The target was a dual-specificity kinase from a flowering plant (Mesangiospermae), possibly a single domain of the full protein. Its binding site was a largely helical, hydrophobic surface bordered by loops and charged side chains, and the binder was a 94-residue miniprotein.

Target sequence: MTGGTGSYRYMAPEVYRRESYGKSVDVFSFALIVHEMFQGGPSNKGEDPEKLADKRAYEDSRPHLPSIVYPEPIKKLLQDCWHKNPDRRPTFEEIIIRLELIEENWPKKGIVSCLRCAIL

Starting binder sequence: QEFSEEFYKALFRFFRIYSRRFSKKERRKLFKKALDFIESFEESGEEITEEDVEKEAENFEGSLAYFLFKFLLQAVKNPKALKAFLRFLKEELS

In silico complex, binder last:
Amino acid sequence: MTGGTGSYRYMAPEVYRRESYGKSVDVFSFALIVHEMFQGGPSNKGEDPEKLADKRAYEDSRPHLPSIVYPEPIKKLLQDCWHKNPDRRPTFEEIIIRLELIEENWPKKGIVSCLRCAIL
Amino acid sequence: QEFSEEFYKALFRFFRIYSRRFSKKERRKLFKKALDFIESFEESGEEITEEDVEKEAENFEGSLAYFLFKFLLQAVKNPKALKAFLRFLKEELS
Repeated sequence: MTGGTGSYRYMAPEVYRRESYGKSVDVFSFALIVHEMFQGGPSNKGEDPEKLADKRAYEDSRPHLPSIVYPEPIKKLLQDCWHKNPDRRPTFEEIIIRLELIEENWPKKGIVSCLRCAIL
Repeated sequence: QEFSEEFYKALFRFFRIYSRRFSKKERRKLFKKALDFIESFEESGEEITEEDVEKEAENFEGSLAYFLFKFLLQAVKNPKALKAFLRFLKEELS
């Protein structure tokens, strides 16, 4: 698979560096896509997708995850999924289990008594 | 880029979890518009492109709308994911 022909926007570092890679590259992309979905608005500053991929591959650059926006289990999930070491990333089976746990413990809007737990 | 089936299952699961943080009224209002959009392509027999999704997204504001259209951009690339999403929308609106 030629690693440089697809979208740079969600590209795993090892794909960008043209190294051998496995199924965990999709886990990396999943984390970046979820980050964009969770932001609830445009997060891109018009920065070149290829430049962003380069920084992720060579400077270990990752999106900022402010705790007031991201519940800790979500923050930890994303950080694990976009780990620079592909072997440290969870499998999708593990991701599903973690999401199930998050769902069970995530306060619903309108029932939350703690302002820190509410996502506006 | 197309992803594995496991990717789409995980992404859909996350979308469902996130959307439930919004009120039933907010979800139903937006989901009705999303359903109408998708069904218009089924009616004509045309495939939904990323450009179609991006154009439709311009008519909406707010975090749930942004979340939905970002998910839809991925889902249109995988027919099984799109069908599962369509079924989900119909269930939420019933």

At the start, binder helix 1 lay along the target's Phe30, Ile33, Val34, Met37, Phe38, Phe92 and Leu99, while helix 4 met the stretch from target Glu36 to Gly41. All structures were modeled, so every effect on binding described here is a prediction rather than a measurement. Each round altered the best design so far, called the template, and was compared with it. Changes always refer to binder residues.

## Round 1: F7S and I17N

Together, F7S and I17N were computed to be strongly unfavorable and were discarded. Binder Phe7 had rested against target Phe30, Ile33 and Phe92, whereas serine reached only Phe92. Asn17 hydrogen-bonded to the target's Leu99 backbone but gave up isoleucine's packing against Leu99 and Trp106. Lost hydrophobic burial probably explained the result, although neither change was tested alone.

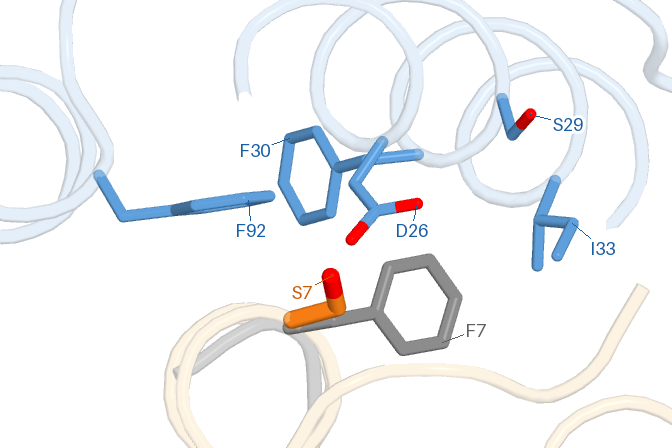
F7S near target Phe30, Ile33 and Phe92, with the old side chain in gray, the new one in orange and target residues in blue. These views use one predicted model apiece and draw its polar contacts as dashes; a bond that most other predictions lack is treated as absent in the text.

## Round 2: E26R

E26R was computed to be unfavorable, and the template stood. Glu26, in binder helix 2, had formed a salt bridge with target Lys109, while arginine found no lasting partner. The charge reversal presumably removed that attraction. Binder Ser4 also lost its hydrogen bonds to target Asp26.

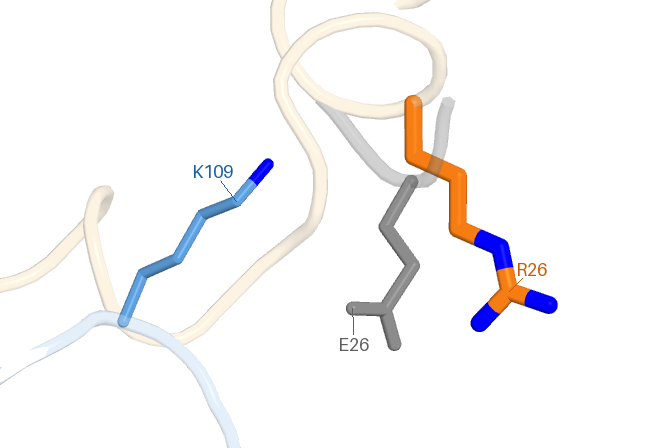
E26R shown with target Lys109.

## Round 3: F67R

For F67R, the computed effect was highly unfavorable, so it was dropped. In helix 4, Phe67 had covered target Met37 and Phe38; arginine merely grazed Gly40. Binder Leu11 also lost contact with target Ile33 and Met37. A charged group seemed poorly suited to this nonpolar patch.

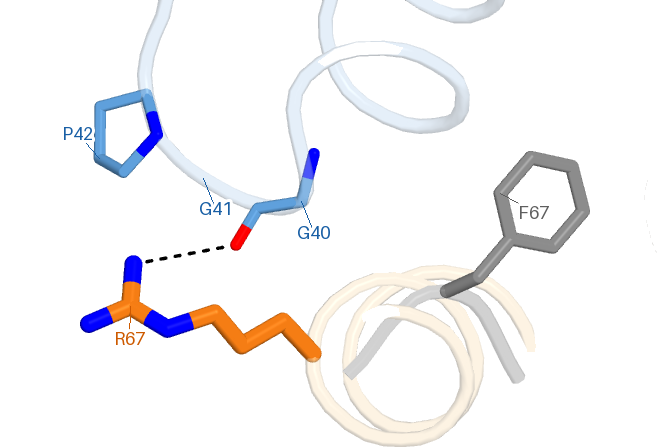
F67R near target Gly40, Gly41 and Pro42, with the old binder superimposed on the new pose.

## Round 4: F7Y

F7Y was computed to be unfavorable and was not kept. Tyrosine preserved the contacts with target Phe30 and Phe92 but not Ile33, and binder Ser4 lost its hydrogen bonds to target Asp26. The added hydroxyl may have been hard to accommodate, displacing the binder's N-terminal end.

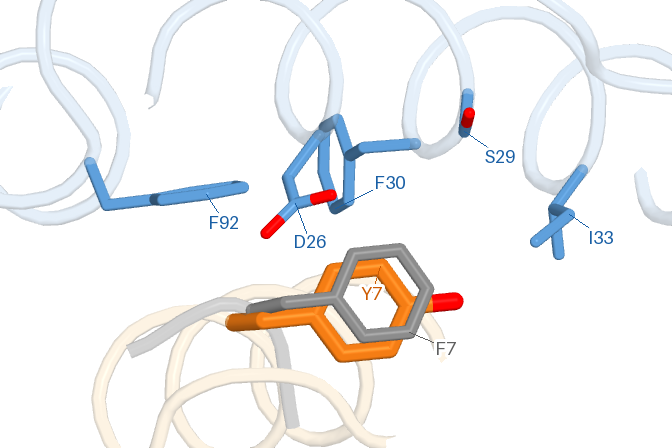
F7Y among target Asp26, Ser29, Phe30, Ile33 and Phe92.

## Round 5: F71L

The helix 4 change F71L gave an unfavorable computed result and was set aside. Leucine made fuller contact with target Met37 than phenylalanine had, so local contacts did not explain the decline. Farther away, binder Phe3 left target Ile33 and binder Ser4 lost its bonds to target Asp26, suggesting an indirect effect.

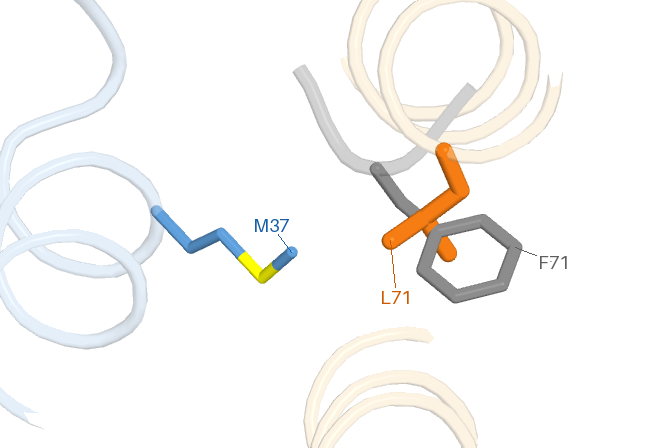
F71L beside target Met37.

## Round 6: L11I

L11I was computed to be neutral, and leucine stayed. Isoleucine still met target Phe30 and Ile33 but not Met37, which binder Phe14 and Tyr18 now contacted. Neighbors in helix 1 apparently compensated for the altered branching.

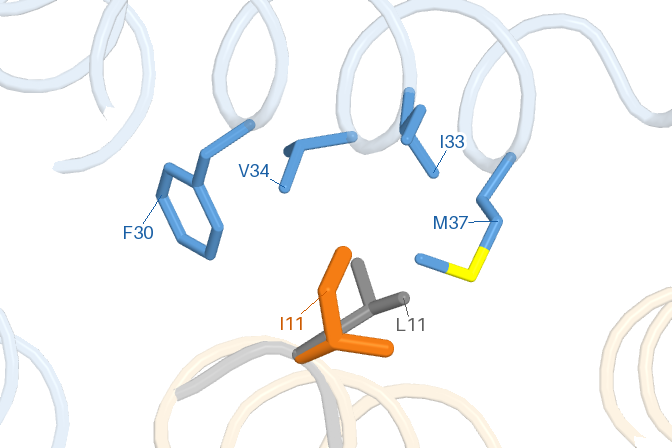
L11I with target Phe30, Ile33, Val34 and Met37.

## Round 7: Y18F and S63K

The pairing of Y18F and S63K was computed to be favorable and became the template. Phe18 kept tyrosine's contact with target Phe38 and added Trp106. In helix 4, Ser63 had no stable partner, whereas the longer lysine lay against target Phe38 and hydrogen-bonded to its backbone. A less polar ring, a new hydrogen bond or both could have accounted for the gain.

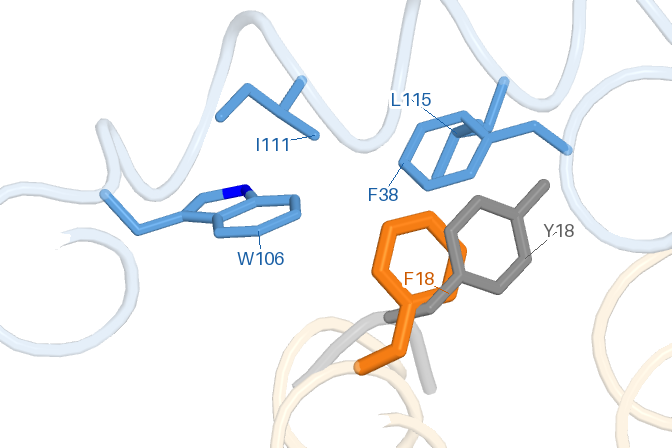
Y18F near target Phe38, Trp106, Ile111 and Leu115.

## Round 8: F14M and F67Y

Combining F14M with F67Y was computed to be unfavorable, and neither was retained. Met14 kept contact with target Val34, Phe38 and Leu99, trading Met37 for Phe30 and Ile74. Tyr67 hydrogen-bonded to the target's Glu36 backbone and stayed on Met37 but left Phe38. The binder shifted, and its Ser4 bonds to target Asp26 disappeared, perhaps outweighing the new contacts.

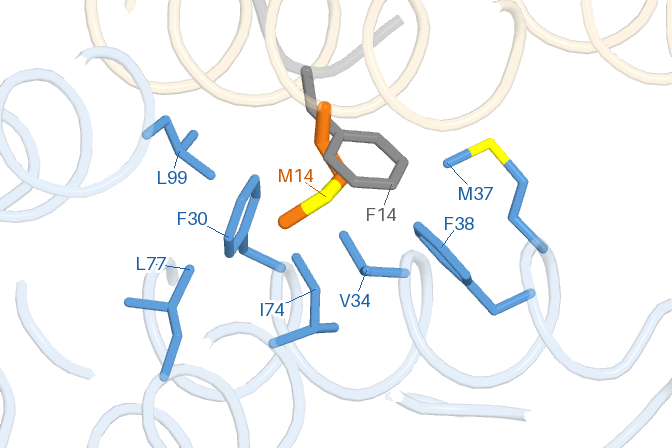
F14M with target Phe30, Val34, Met37, Phe38, Ile74 and Leu99.

## Round 9: F71Q

A strongly unfavorable effect was computed for F71Q, which was discarded. Like phenylalanine, glutamine only brushed the target, at Met37 and now also Ile33. However, binder Phe3 and Leu11 lost target Ile33, and binder Phe18 lost target Trp106. Since leucine had also fallen short here, the phenyl ring may have supported the binder's own helix packing.

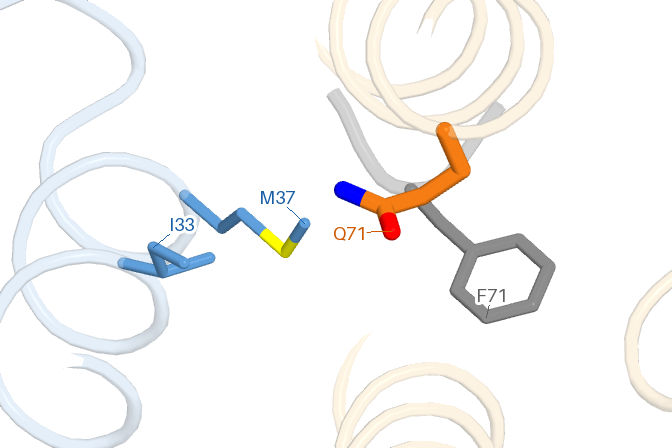
F71Q near target Ile33 and Met37.

## Round 10: A10R

A10R was computed to be severely unfavorable and was dropped. Ala10, in helix 1, had nestled against target Phe30, Phe92 and Ile96; with arginine, the binder could not be placed reliably. No new contacts could be read, but a long, charged side chain probably did not fit this tight hydrophobic space.

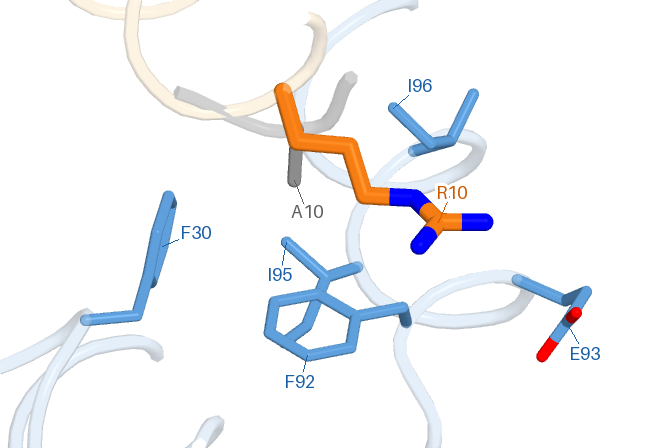
A10R with target Phe30, Phe92, Ile95 and Ile96.

## Round 11: F67I

F67I was computed to be favorable and was carried into the template. Isoleucine retained target Met37 but not Phe38, and binder Lys63 kept only its hydrogen bond to Phe38. Meanwhile, binder Leu11, Arg13 and Ile17 regained contact with target Met37, Leu99 and Trp106, respectively. A more compact, still nonpolar side chain may have let helix 1 settle closer.

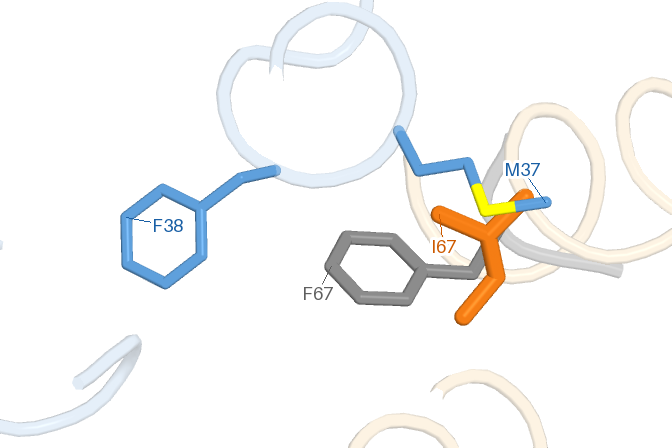
F67I beside target Met37 and Phe38.

## Round 12: K24H and E50Y

K24H with E50Y was computed to make little difference, and the template was unchanged. Position 24, in helix 2, had no persistent target contact with either side chain. In helix 3, Glu50 had only skimmed target Met1, and tyrosine found no regular partner. Both positions appeared peripheral.

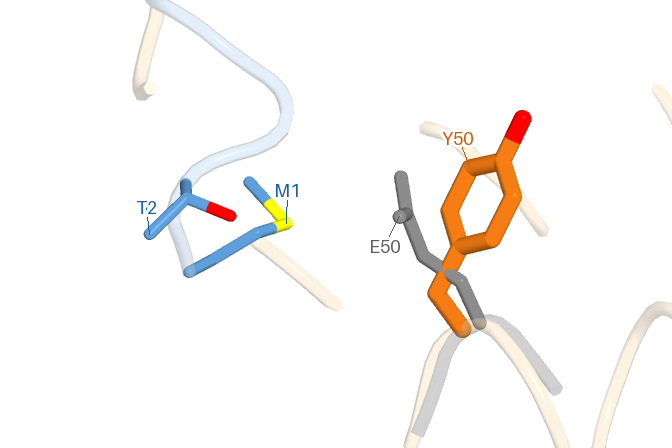
E50Y near target Met1 and Thr2.

## Round 13: E50Q

On its own, E50Q was computed to be neutral and was not adopted. Glutamine lost the faint contact with target Met1, which again suggested that the negative charge at this position contributed little.

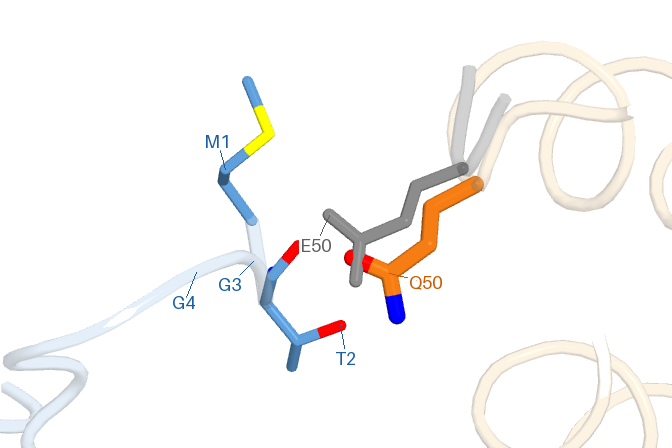
E50Q near target Met1, Thr2, Gly3 and Gly4.

## Round 14: E6K and Y66K

The computed outcome of E6K plus Y66K was markedly unfavorable, and both were discarded. Lys6, in helix 1, kept its contact with target Phe92 and added a salt bridge to Glu93. In helix 4, Tyr66 had lain across target Met37, Gly40 and Gly41, whereas lysine did not engage, and the binder shifted. Glycines leave backbone exposed to a flat ring, so losing tyrosine was a plausible cause, though not an isolated one.

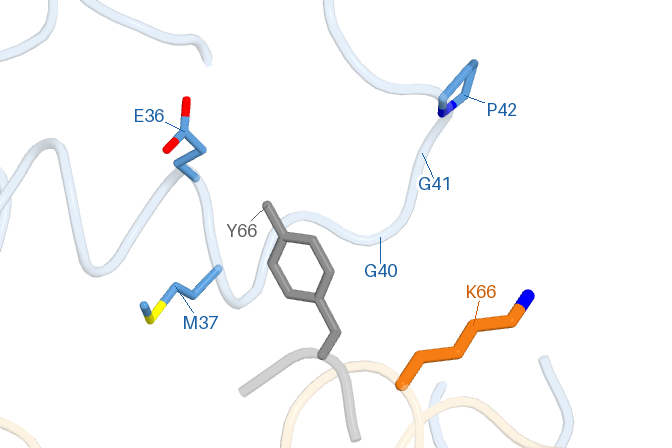
Y66K with target Glu36, Met37, Gly40, Gly41 and Pro42.

## Round 15: R13K

R13K had an essentially neutral computed effect, so arginine remained. Lysine preserved this helix 1 position's packing against target Leu99 and Glu100 and its salt bridge to Glu100, but lost the bridge to Glu103. That bridge seemed dispensable, perhaps because binder Arg20 also paired with Glu103.

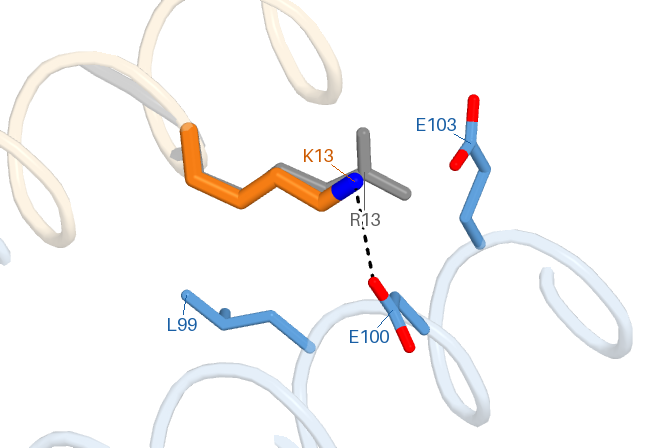
R13K with target Leu99, Glu100 and Glu103.

## Round 16: Y66E and I67V

Y66E and I67V were jointly computed to be strongly unfavorable and were not kept. Glu66 lost target Met37 and only brushed Gly40 and Gly41, while Val67 contacted target Phe38 instead of Met37. Binder Leu11 also left target Ile33. Weaker coverage of this patch by helix 4 was a likely explanation, but the individual effects could not be separated.

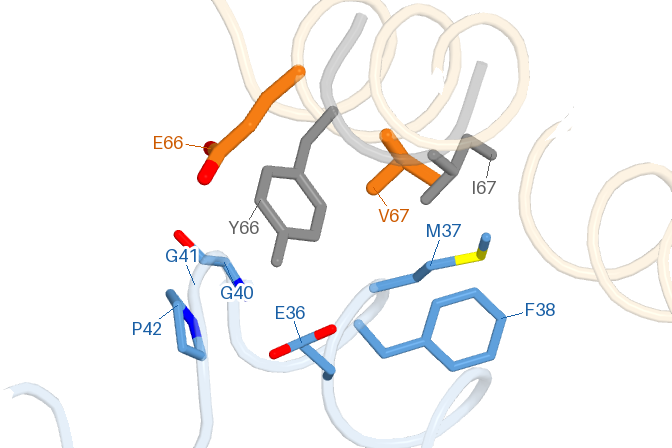
Y66E and I67V near target Met37, Phe38, Gly40 and Gly41.

## Round 17: E6D and I67Y

For E6D with I67Y, the computed effect was very unfavorable, and the template stood. Asp6 still met target Phe92. Tyr67 stayed on target Met37 and added hydrogen bonds to the Glu36 and Gly41 backbones, yet binder Ser4 and Leu11 lost target Asp26 and Ile33, respectively. As in round 8, the bulky ring may have unsettled helix 1, although tyrosine was never introduced here alone.

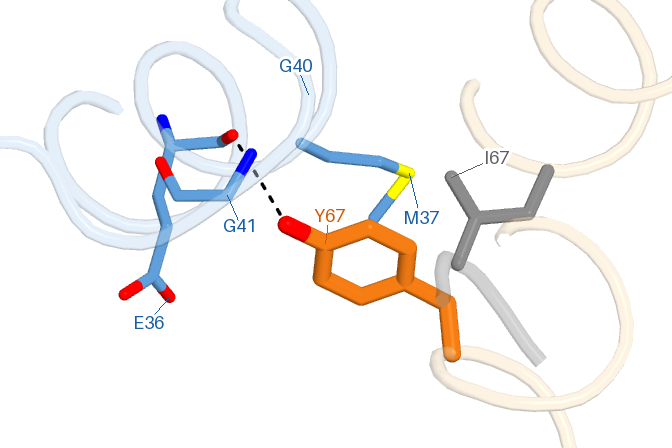
I67Y with target Glu36, Met37, Gly40 and Gly41.

## Round 18: L11V and K63I

Introducing L11V and K63I was computed to be highly unfavorable, and neither was retained. The shorter Val11 kept target Phe30 but lost Ile33 and Met37. Ile63 touched target Leu120 but could not supply lysine's hydrogen bond to the Phe38 backbone. Either loss might have contributed, as might the disappearance of binder Ser4's bonds to target Asp26.

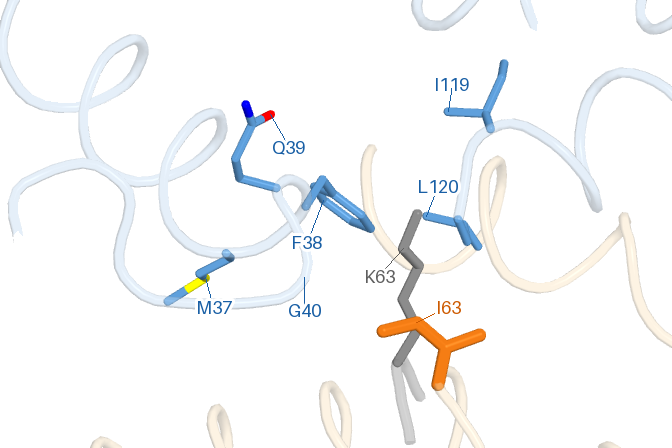
K63I near target Met37, Phe38, Gln39, Gly40 and Leu120.

## The final design and the target's preferences

The best design overall came from round 11 and carried Y18F, S63K and F67I. It was computed to be far more favorable than the start, and its interface was predicted with confidence.

Final binder sequence: QEFSEEFYKALFRFFRIFSRRFSKKERRKLFKKALDFIESFEESGEEITEEDVEKEAENFEGKLAYILFKFLLQAVKNPKALKAFLRFLKEELS

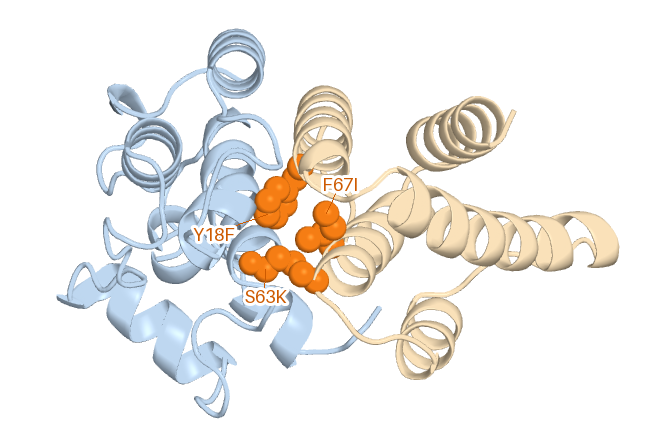
The final complex, with the target in pale blue, the binder in pale orange and side chains that differ from the start as orange spheres.

The predictions favored a continuous hydrophobic face on binder helix 1. This meant phenylalanine at position 7 against target Phe30, Ile33 and Phe92, a small residue at 10, and leucine or isoleucine at 11. Binder Phe14, Ile17 and Phe18 extended that face over target Val34, Met37, Phe38, Leu99 and Trp106, although their separate contributions were not tested.

On binder helix 4, the models favored a compact aliphatic residue at 67, specifically isoleucine against target Met37, and phenylalanine at 71 despite its minimal target contact. With less certainty, they supported a flat ring at 66 over target Gly40 and Gly41, and a long hydrogen-bond donor at 63 for the target's Phe38 backbone.

At the rim, binder Arg13, Arg20 and Lys70 complemented target Glu100, Glu103 and Glu36, and lysine also served at 13. Glutamate was preferred to arginine at binder position 26, though its salt bridge was absent from the final model. Binder positions 24 and 50 tolerated the changes tried.

The predictions argued against placing charged or polar groups in the hydrophobic center, enlarging binder Ala10, or disturbing the hydrogen bonds from binder Ser4 to target Asp26, whose loss accompanied many unfavorable rounds. A new hydrogen bond or salt bridge was generally not predicted to make up for lost packing.